# A minibinder against a gamma-glutamylcyclotransferase AIG2-like protein

The target is a gamma-glutamylcyclotransferase AIG2-like domain-containing protein from Firmicutes bacterium HGW-Firmicutes-9, and the binder is a 91-residue miniprotein.

Target sequence: MNNRYYAAYGAGLNRAEMAKRCPTAKPIGASILRNYRLIFRGSHAAAVANIEPAKGCSVPILIWEITPADEMSLNLYEGFPHLFEKQQLRVRLDGKLVNCMTYVMLGDRPLGKPSAFYYSAVLEGYKAAGFDAEILRNAVQNESDEAPDS

Starting design: MVKTLSKEELFKMIDSFEIFEKFRQELFKYVDSADEEDLQYVSVGVKILNQMGGKPTKPLESEDENGKAYLFGLSVEDFIDTAKTSLKEFQ

Predicted structure:
């Protein structure tokens, strides 16, 4: 079988959204991505979630088992390969290392604020998974002077 | 192989979607001029959008200063290219 693991850190945390987007996807479990930070960037629409290397930071993730059809749907939703690229991650799940695919934004798009609708969808996923919502709030609240006003 | 929809089937499906009107019109134009290979890629993209209910739950719809329309942050051309790239990954 050509199924694979997909690591979600944004809208893919929302089970209702995933059920629509990837009807054959199965949630496998939650993990944490060490030495990355959650951040919001965008230039053509409201900013969306991305992850970037950041020593000492962490991003909670939900791991899904997805089918090839699910991956095609994710490719379209994420704008692969034009807006996001695919990266392989090794993450610890239930005491063993697993390889996961995830999407990471291409280029140096500006920092920005997500739409209220998109942010609420991600927050719902955080709450359902029991993730620390402060991580999500901090990602919107940039430490850089370059962040646009909301 | 993914089943290719006819132009007539594609027009009907695209007409039913709850998407930004300017993007719909650009997509119609693309379908109208498409050859058989391009119809295959359009069919993949349209079927995926239909699976989502014909209405993106978080549309990243926008229009640039030149009036070009975007869905999920993609132009029509890039939307079709995403479908093409996806088919290549799973052949």
């Amino acid at each position: 079988m050509n199924n694979r693991y997909y690591a979600a850190y944004g809208a893919g945390l929302n089970r209702a959204e995933m059920a629509k987007r990837c009807p054959t996807a199965k949630p496998i479990g939650a993990s944490i991505l060490r030495n990355y930070r959650l951040i919001f960037r965008g230039s053509h629409a409201a900013a969306v979630a991305n992850i970037e290397p950041a020593k000492g930071c962490s991003v909670p993730i939900l791991i899904w088992e997805i089918t090839p059809a699910d991956e095609m749907s994710l490719n379209l939703y994420e704008g692969f390969p034009h807006l996001f690229e695919k990266q392989q991650l090794r993450v610890r799940l239930d005491g063993k290392l697993v390889n996961c695919m995830t999407y990471v934004m291409l280029g140096d798009r500006p920092l920005g604020k997500p739409s209220a609708f998109y942010y609420s969808a991600v927050l719902e996923g955080y709450k359902a998974a029991g993730f620390d919502a402060e991580i999500l709030r901090n990602a919107v609240q940039n430490e850089s002077d370059e962040a646009p006003d909301s | 192989m993914v089943k290719t929809l006819s132009k007539e089937e594609l027009f009907k499906m695209i007409d039913s979607f709850e998407i930004f009107e300017k993007f719909r019109q650009e997509l119609f134009k693309y379908v109208d001029s498409a050859d058989e290979e391009d119809l295959q890629y359009v069919s993949v993209g349209v079927k995926i959008l239909n699976q989502m209910g014909g209405k993106p739950t978080k549309p990243l719809e926008s229009e640039d200063e030149n009036g070009k329309a975007y869905l999920f942050g993609l132009s029509v051309e890039d939307f079709i290219d995403t479908a093409k790239t996806s088919l290549k990954e799973f052949q």

The starting design engages the target through helix 3, helix 4 and the loop between them. On helix 3, Ile48 lies against target Met72, Ser73 and Leu76, while Gln51 hydrogen-bonds to target Ser73 and the Arg21 backbone. The loop reaches target Tyr77 and Tyr118. Helix 4 runs from target His82 and Phe80 to Asn75, Met72 and Pro68.

All structures and outcomes here come from a computational model and await experimental confirmation. Each variant is built on, and compared with, the current lead, initially the starting design.

1. With p.Ser86Phe in helix 4, predicted binding is much weaker. Serine hydrogen-bonds to target Asn75 and touches Met72. Phenylalanine reaches target Pro68, Ala69 and Met72 but cannot make that bond, and binder Asp81 also loses target His82. The bulky ring probably unsettles the helix.

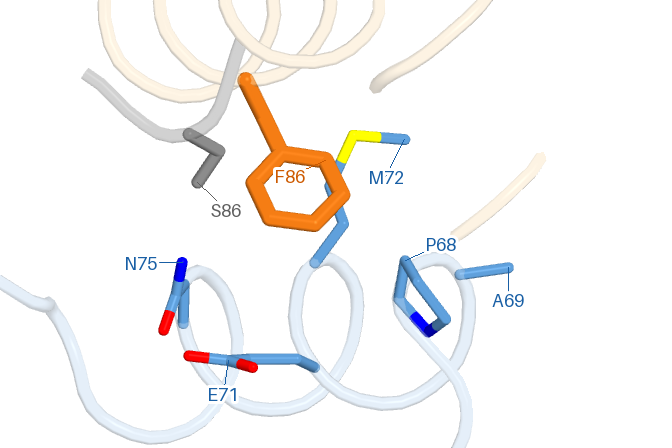
Mutation p.Ser86Phe beside target Met72, Asn75 and Pro68, with the old side chain gray, the new one orange and target residues blue. These views use one predicted model apiece and draw its polar contacts as dashes; the description keeps to bonds found in a majority of the models.

2. Combining p.Ser86Val and p.Leu87Val in helix 4 is predicted to be highly damaging. Val86 keeps target Met72 but lacks the bond to Asn75, and Val87 loses leucine's faint touch on Met72. Both replacements of Ser86 remove its hydroxyl, suggesting that it matters, although valine's poor helix propensity may contribute here.

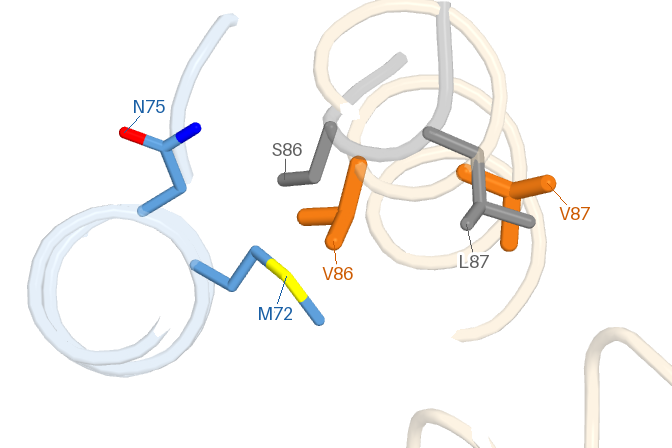
Mutations p.Ser86Val and p.Leu87Val with target Met72 and Asn75.

3. The helix 4 pair p.Asp78Tyr and p.Thr85Ser is predicted to be deleterious. Tyrosine meets target His82, as aspartate does. Threonine rests on target Phe80 and Pro81, whereas serine only grazes Pro81. The missing methyl group is a plausible cause, but it is not tested separately.

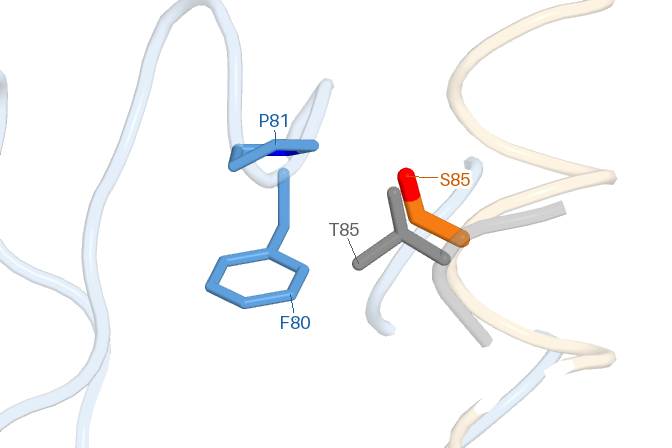
Mutation p.Thr85Ser with target Phe80 and Pro81.

4. Predicted binding is weaker with p.Gln51Asp in helix 3. Glutamine lies against target Pro23 and hydrogen-bonds to Ser73 and the Arg21 backbone; aspartate merely brushes Lys20. It is probably too short, and it lacks the amide's ability to donate hydrogen bonds.

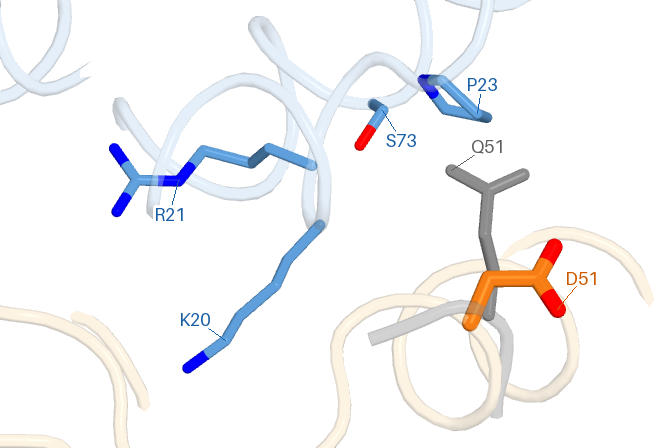
Mutation p.Gln51Asp with target Lys20, Arg21, Pro23 and Ser73.

5. Mutation p.Ala83Met in helix 4 is predicted to be advantageous. Alanine makes no lasting target contact, while methionine reaches target Leu76, which binder Thr82 ceases to touch. A flexible nonpolar chain likely fills spare room beside that leucine. This variant becomes the current lead.

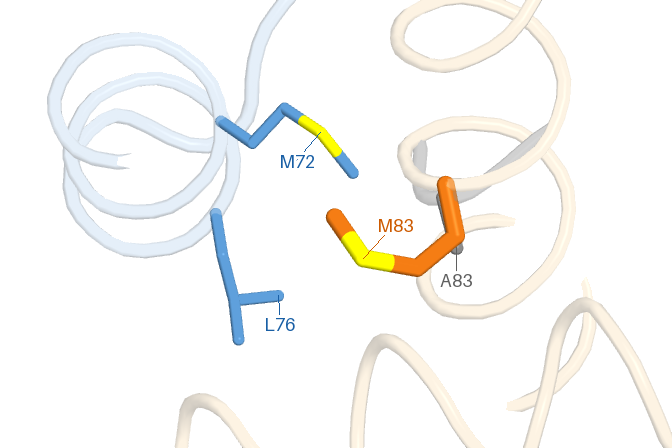
Mutation p.Ala83Met with target Met72 and Leu76.

6. With p.Gly45Thr in helix 3 and p.Leu74Lys in the loop, predicted binding is far weaker. In the lead, Gly45 skims target Leu76, and Leu74 sits against target Gly79 and His82. The model cannot place the variant reliably, so its contacts are unknown. Crowding at Gly45 or a charge replacing Leu74 could be responsible.

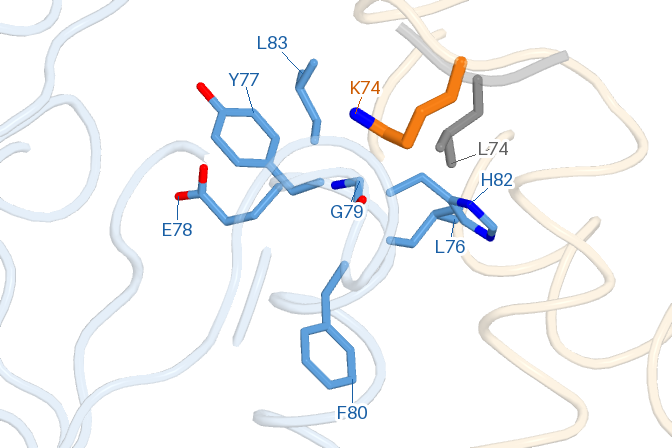
Mutation p.Leu74Lys, superimposed on the earlier design's pose, near target Gly79, His82 and Leu83.

7. The loop mutations p.Lys58Glu and p.Glu61Gln are together predicted to be neutral. Lysine forms a salt bridge with target Glu78 and touches Val48, Tyr77 and Tyr118; Glu61 grazes target Ala45. Neither replacement holds a stable contact. Binder Leu60 picks up target Tyr77, but the contacts do not clearly explain why the losses cost so little. The lead stands.

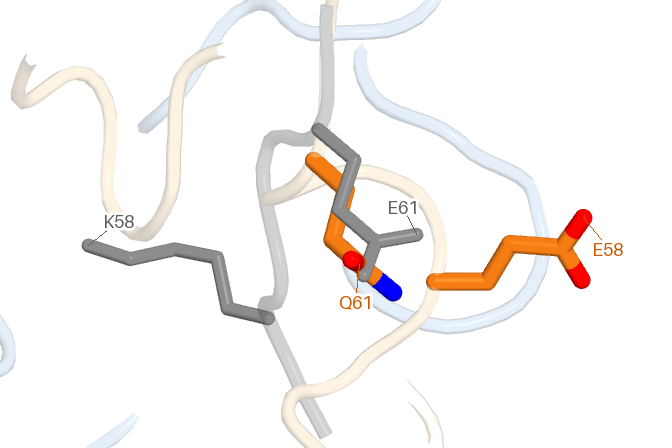
Mutations p.Lys58Glu and p.Glu61Gln, with the old binder superimposed on the new pose and no target residue near enough to draw.

8. Pairing p.Phe72Arg in the loop with p.Glu89Asp in helix 4 is predicted to be strongly deleterious. Arginine keeps target Tyr77 but loses Leu76. The shorter aspartate hardly reaches target Phe80 and Lys86, giving up the salt bridge to the latter. A charge beside the nonpolar Leu76 patch may be costly, though the effects are not separated.

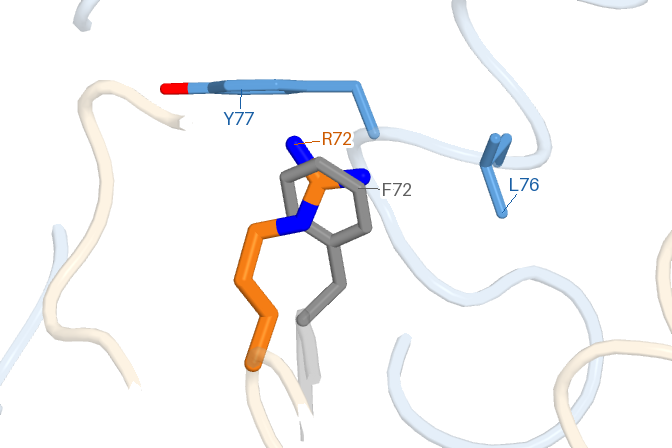
Mutation p.Phe72Arg with target Leu76 and Tyr77.

9. Predicted binding is stronger with p.Asp78Glu and p.Phe90Leu in helix 4. Glu78 keeps the contact with target His82. Phe90 touches target Pro68 and Met72, whereas leucine lies against Glu71 and Met72. Leucine may fit better there, or glutamate may stabilize the helix. Both mutations enter the current lead.

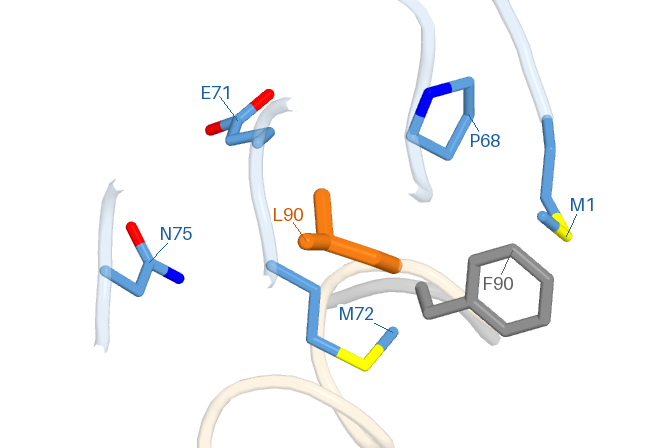
Mutation p.Phe90Leu with target Pro68, Glu71 and Met72.

10. In helix 3, p.Leu49Phe is predicted to be tolerated. Either side chain only skirts target Leu76, so the ring apparently adds little useful surface. The lead keeps leucine.

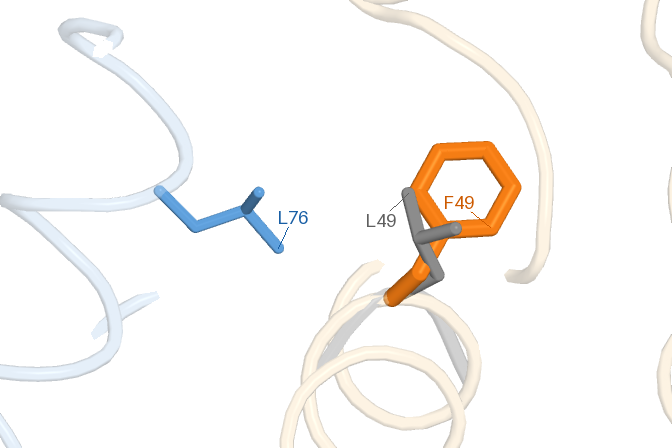
Mutation p.Leu49Phe with target Leu76.

11. The loop mutation p.Leu60Ile leaves predicted binding about the same. Leucine touches target Val48, and isoleucine touches Ala45 instead, which looks like an even exchange of nonpolar contacts. It is not carried forward.

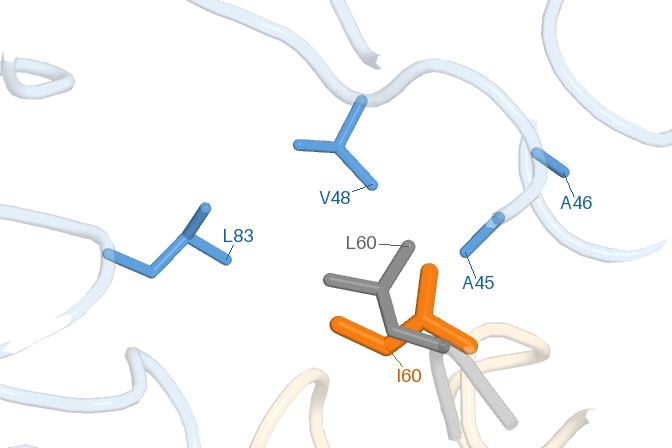
Mutation p.Leu60Ile with target Ala45 and Val48.

12. In helix 4, p.Glu89Met is predicted to be neutral. The salt bridge to target Lys86 gives way to contact with target Phe80. A long side chain thus seems able to serve through either charge or packing. The lead retains glutamate.

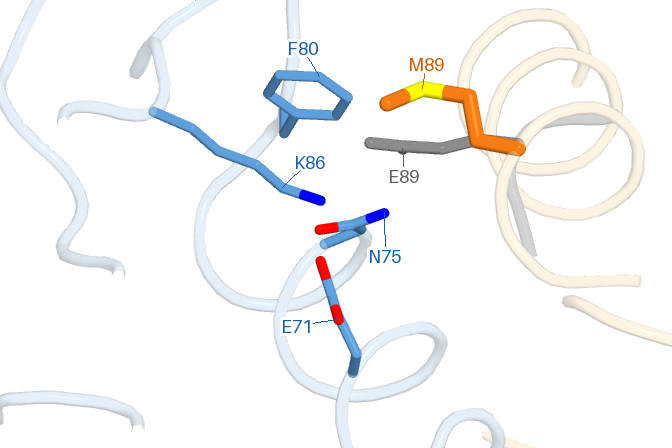
Mutation p.Glu89Met with target Phe80 and Lys86.

13. Together, p.Ile48Val in helix 3 and p.Thr57Leu in the loop are predicted to be damaging. Valine keeps target Ser73 and Leu76 but falls short of Met72. Leu57 adds contacts with target Arg21 and Tyr77 but forfeits threonine's hydrogen bond to Glu17. That bond also disappears in the neutral variants 7 and 10, making the shortened Ile48 the likelier, though unproven, cause.

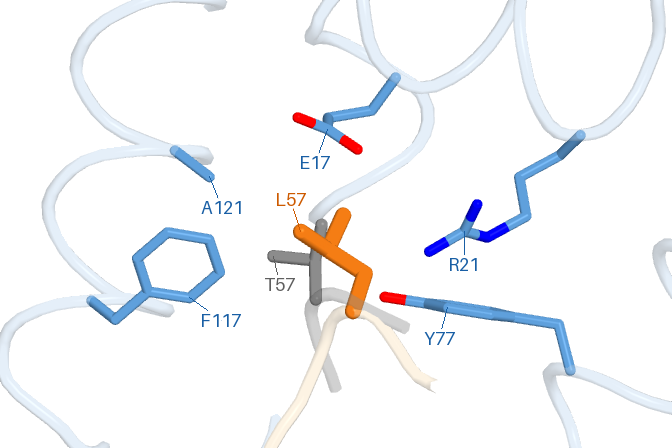
Mutation p.Thr57Leu with target Glu17, Arg21, Tyr77 and Phe117.

14. Predicted binding is much weaker with p.Gln51Leu in helix 3 and p.Met83Tyr in helix 4. The model finds no dependable placement for this variant. Leucine cannot reproduce glutamine's hydrogen bonds to target Ser73 and the Lys20 and Arg21 backbone, and tyrosine may be too bulky for methionine's place beside target Leu76. Either could explain the result.

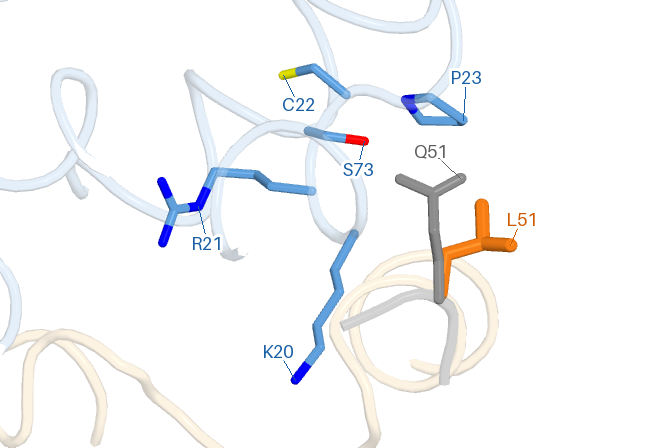
Mutation p.Gln51Leu with target Lys20, Arg21, Pro23 and Ser73.

15. The helix 4 mutations p.Phe79Tyr and p.Met83Ser are predicted to be severely deleterious. Tyrosine still meets target Leu76, but serine scarcely does, and binder Phe72 loses it as well. Removing methionine's nonpolar bulk and adding hydroxyls probably both work against this hydrophobic cluster.

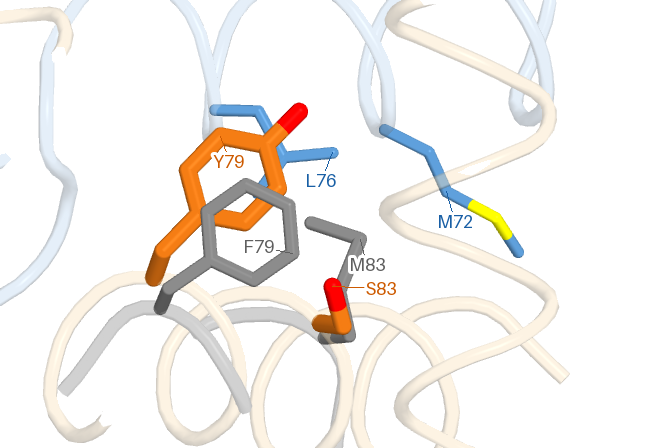
Mutations p.Phe79Tyr and p.Met83Ser with target Met72 and Leu76.

16. Combining p.Lys47Leu in helix 3 with p.Phe72Leu in the loop is predicted to be beneficial. Residue 47 has no persistent target contact in either form. Leu72 keeps target Leu76 but loses Tyr77, while binder Leu49 settles against target Leu76 and Pro59 against target Tyr118. The gain may be indirect and cannot be assigned to one mutation. This variant is now the current lead.

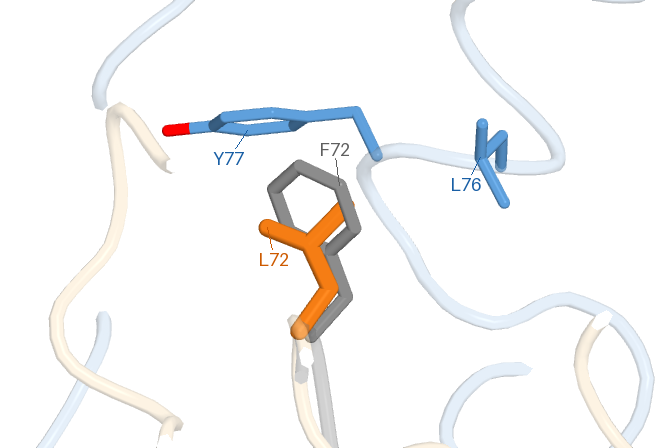
Mutation p.Phe72Leu with target Leu76 and Tyr77.

17. With the loop mutations p.Glu61Pro and p.Leu72Phe, predicted binding is stronger. Proline touches target Ala46, where glutamate makes no regular contact, and the restored phenylalanine regains target Tyr77 alongside Leu76. Proline may also stiffen the loop, though its contribution is not isolated. Both mutations are carried forward.

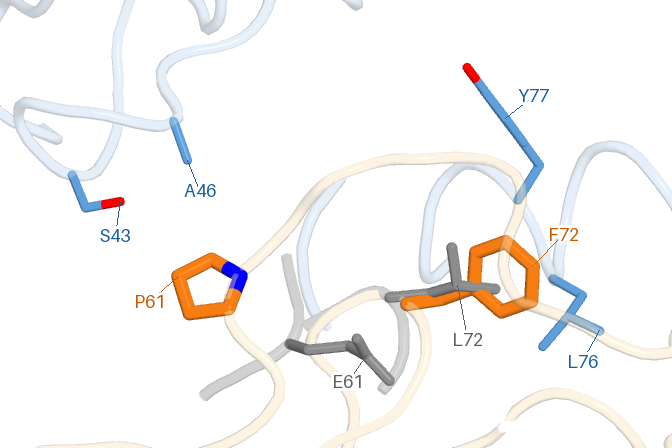
Mutations p.Glu61Pro and p.Leu72Phe with target Ala46, Leu76 and Tyr77.

Variant 17 is the best design overall, with a confidently modelled interface and predicted binding much stronger than at the start. Its net changes are p.Lys47Leu, p.Glu61Pro, p.Asp78Glu, p.Ala83Met and p.Phe90Leu.

Final design: MVKTLSKEELFKMIDSFEIFEKFRQELFKYVDSADEEDLQYVSVGVLILNQMGGKPTKPLPSEDENGKAYLFGLSVEEFIDTMKTSLKELQ

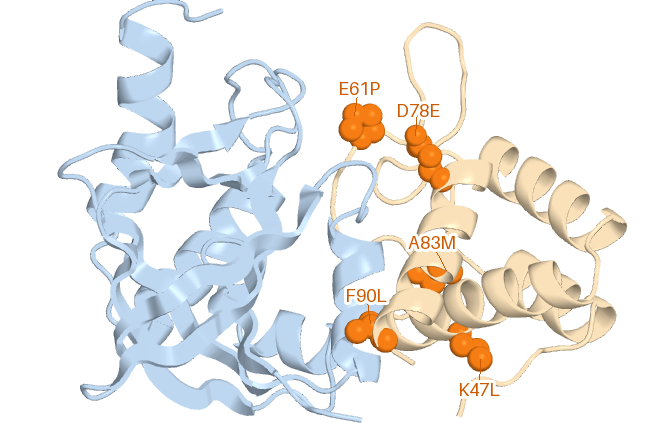
The final complex, with the target pale blue, the binder pale orange and side chains that differ from the start shown as orange spheres.

The predictions favor a binder that encloses target Leu76 and Met72 in nonpolar side chains: Ile48, Phe79, Met83, Leu90 and phenylalanine or leucine at position 72. Among the gains, only Met83 is demonstrated by a single mutation. Around this core, the predictions favor Gln51 for hydrogen bonds to target Ser73 and the Arg21 backbone, a small polar Ser86 facing target Asn75, and Thr85 and Leu74 against the target loop from Gly79 to Leu83. The best design also carries Leu47, Pro61 and Glu78, each introduced alongside another change.

Binder positions 49, 58, 60 and 89 appear more permissive, and the salt bridges to target Glu78 and Lys86 seem replaceable. The predictions disfavor shortening Gln51 or placing a larger nonpolar residue at position 86. With less certainty, since these changes come in pairs, they argue against trimming Ile48 or Thr85, serine or tyrosine at position 83, a hydroxyl on Phe79, and positive charges at binder positions 72 and 74.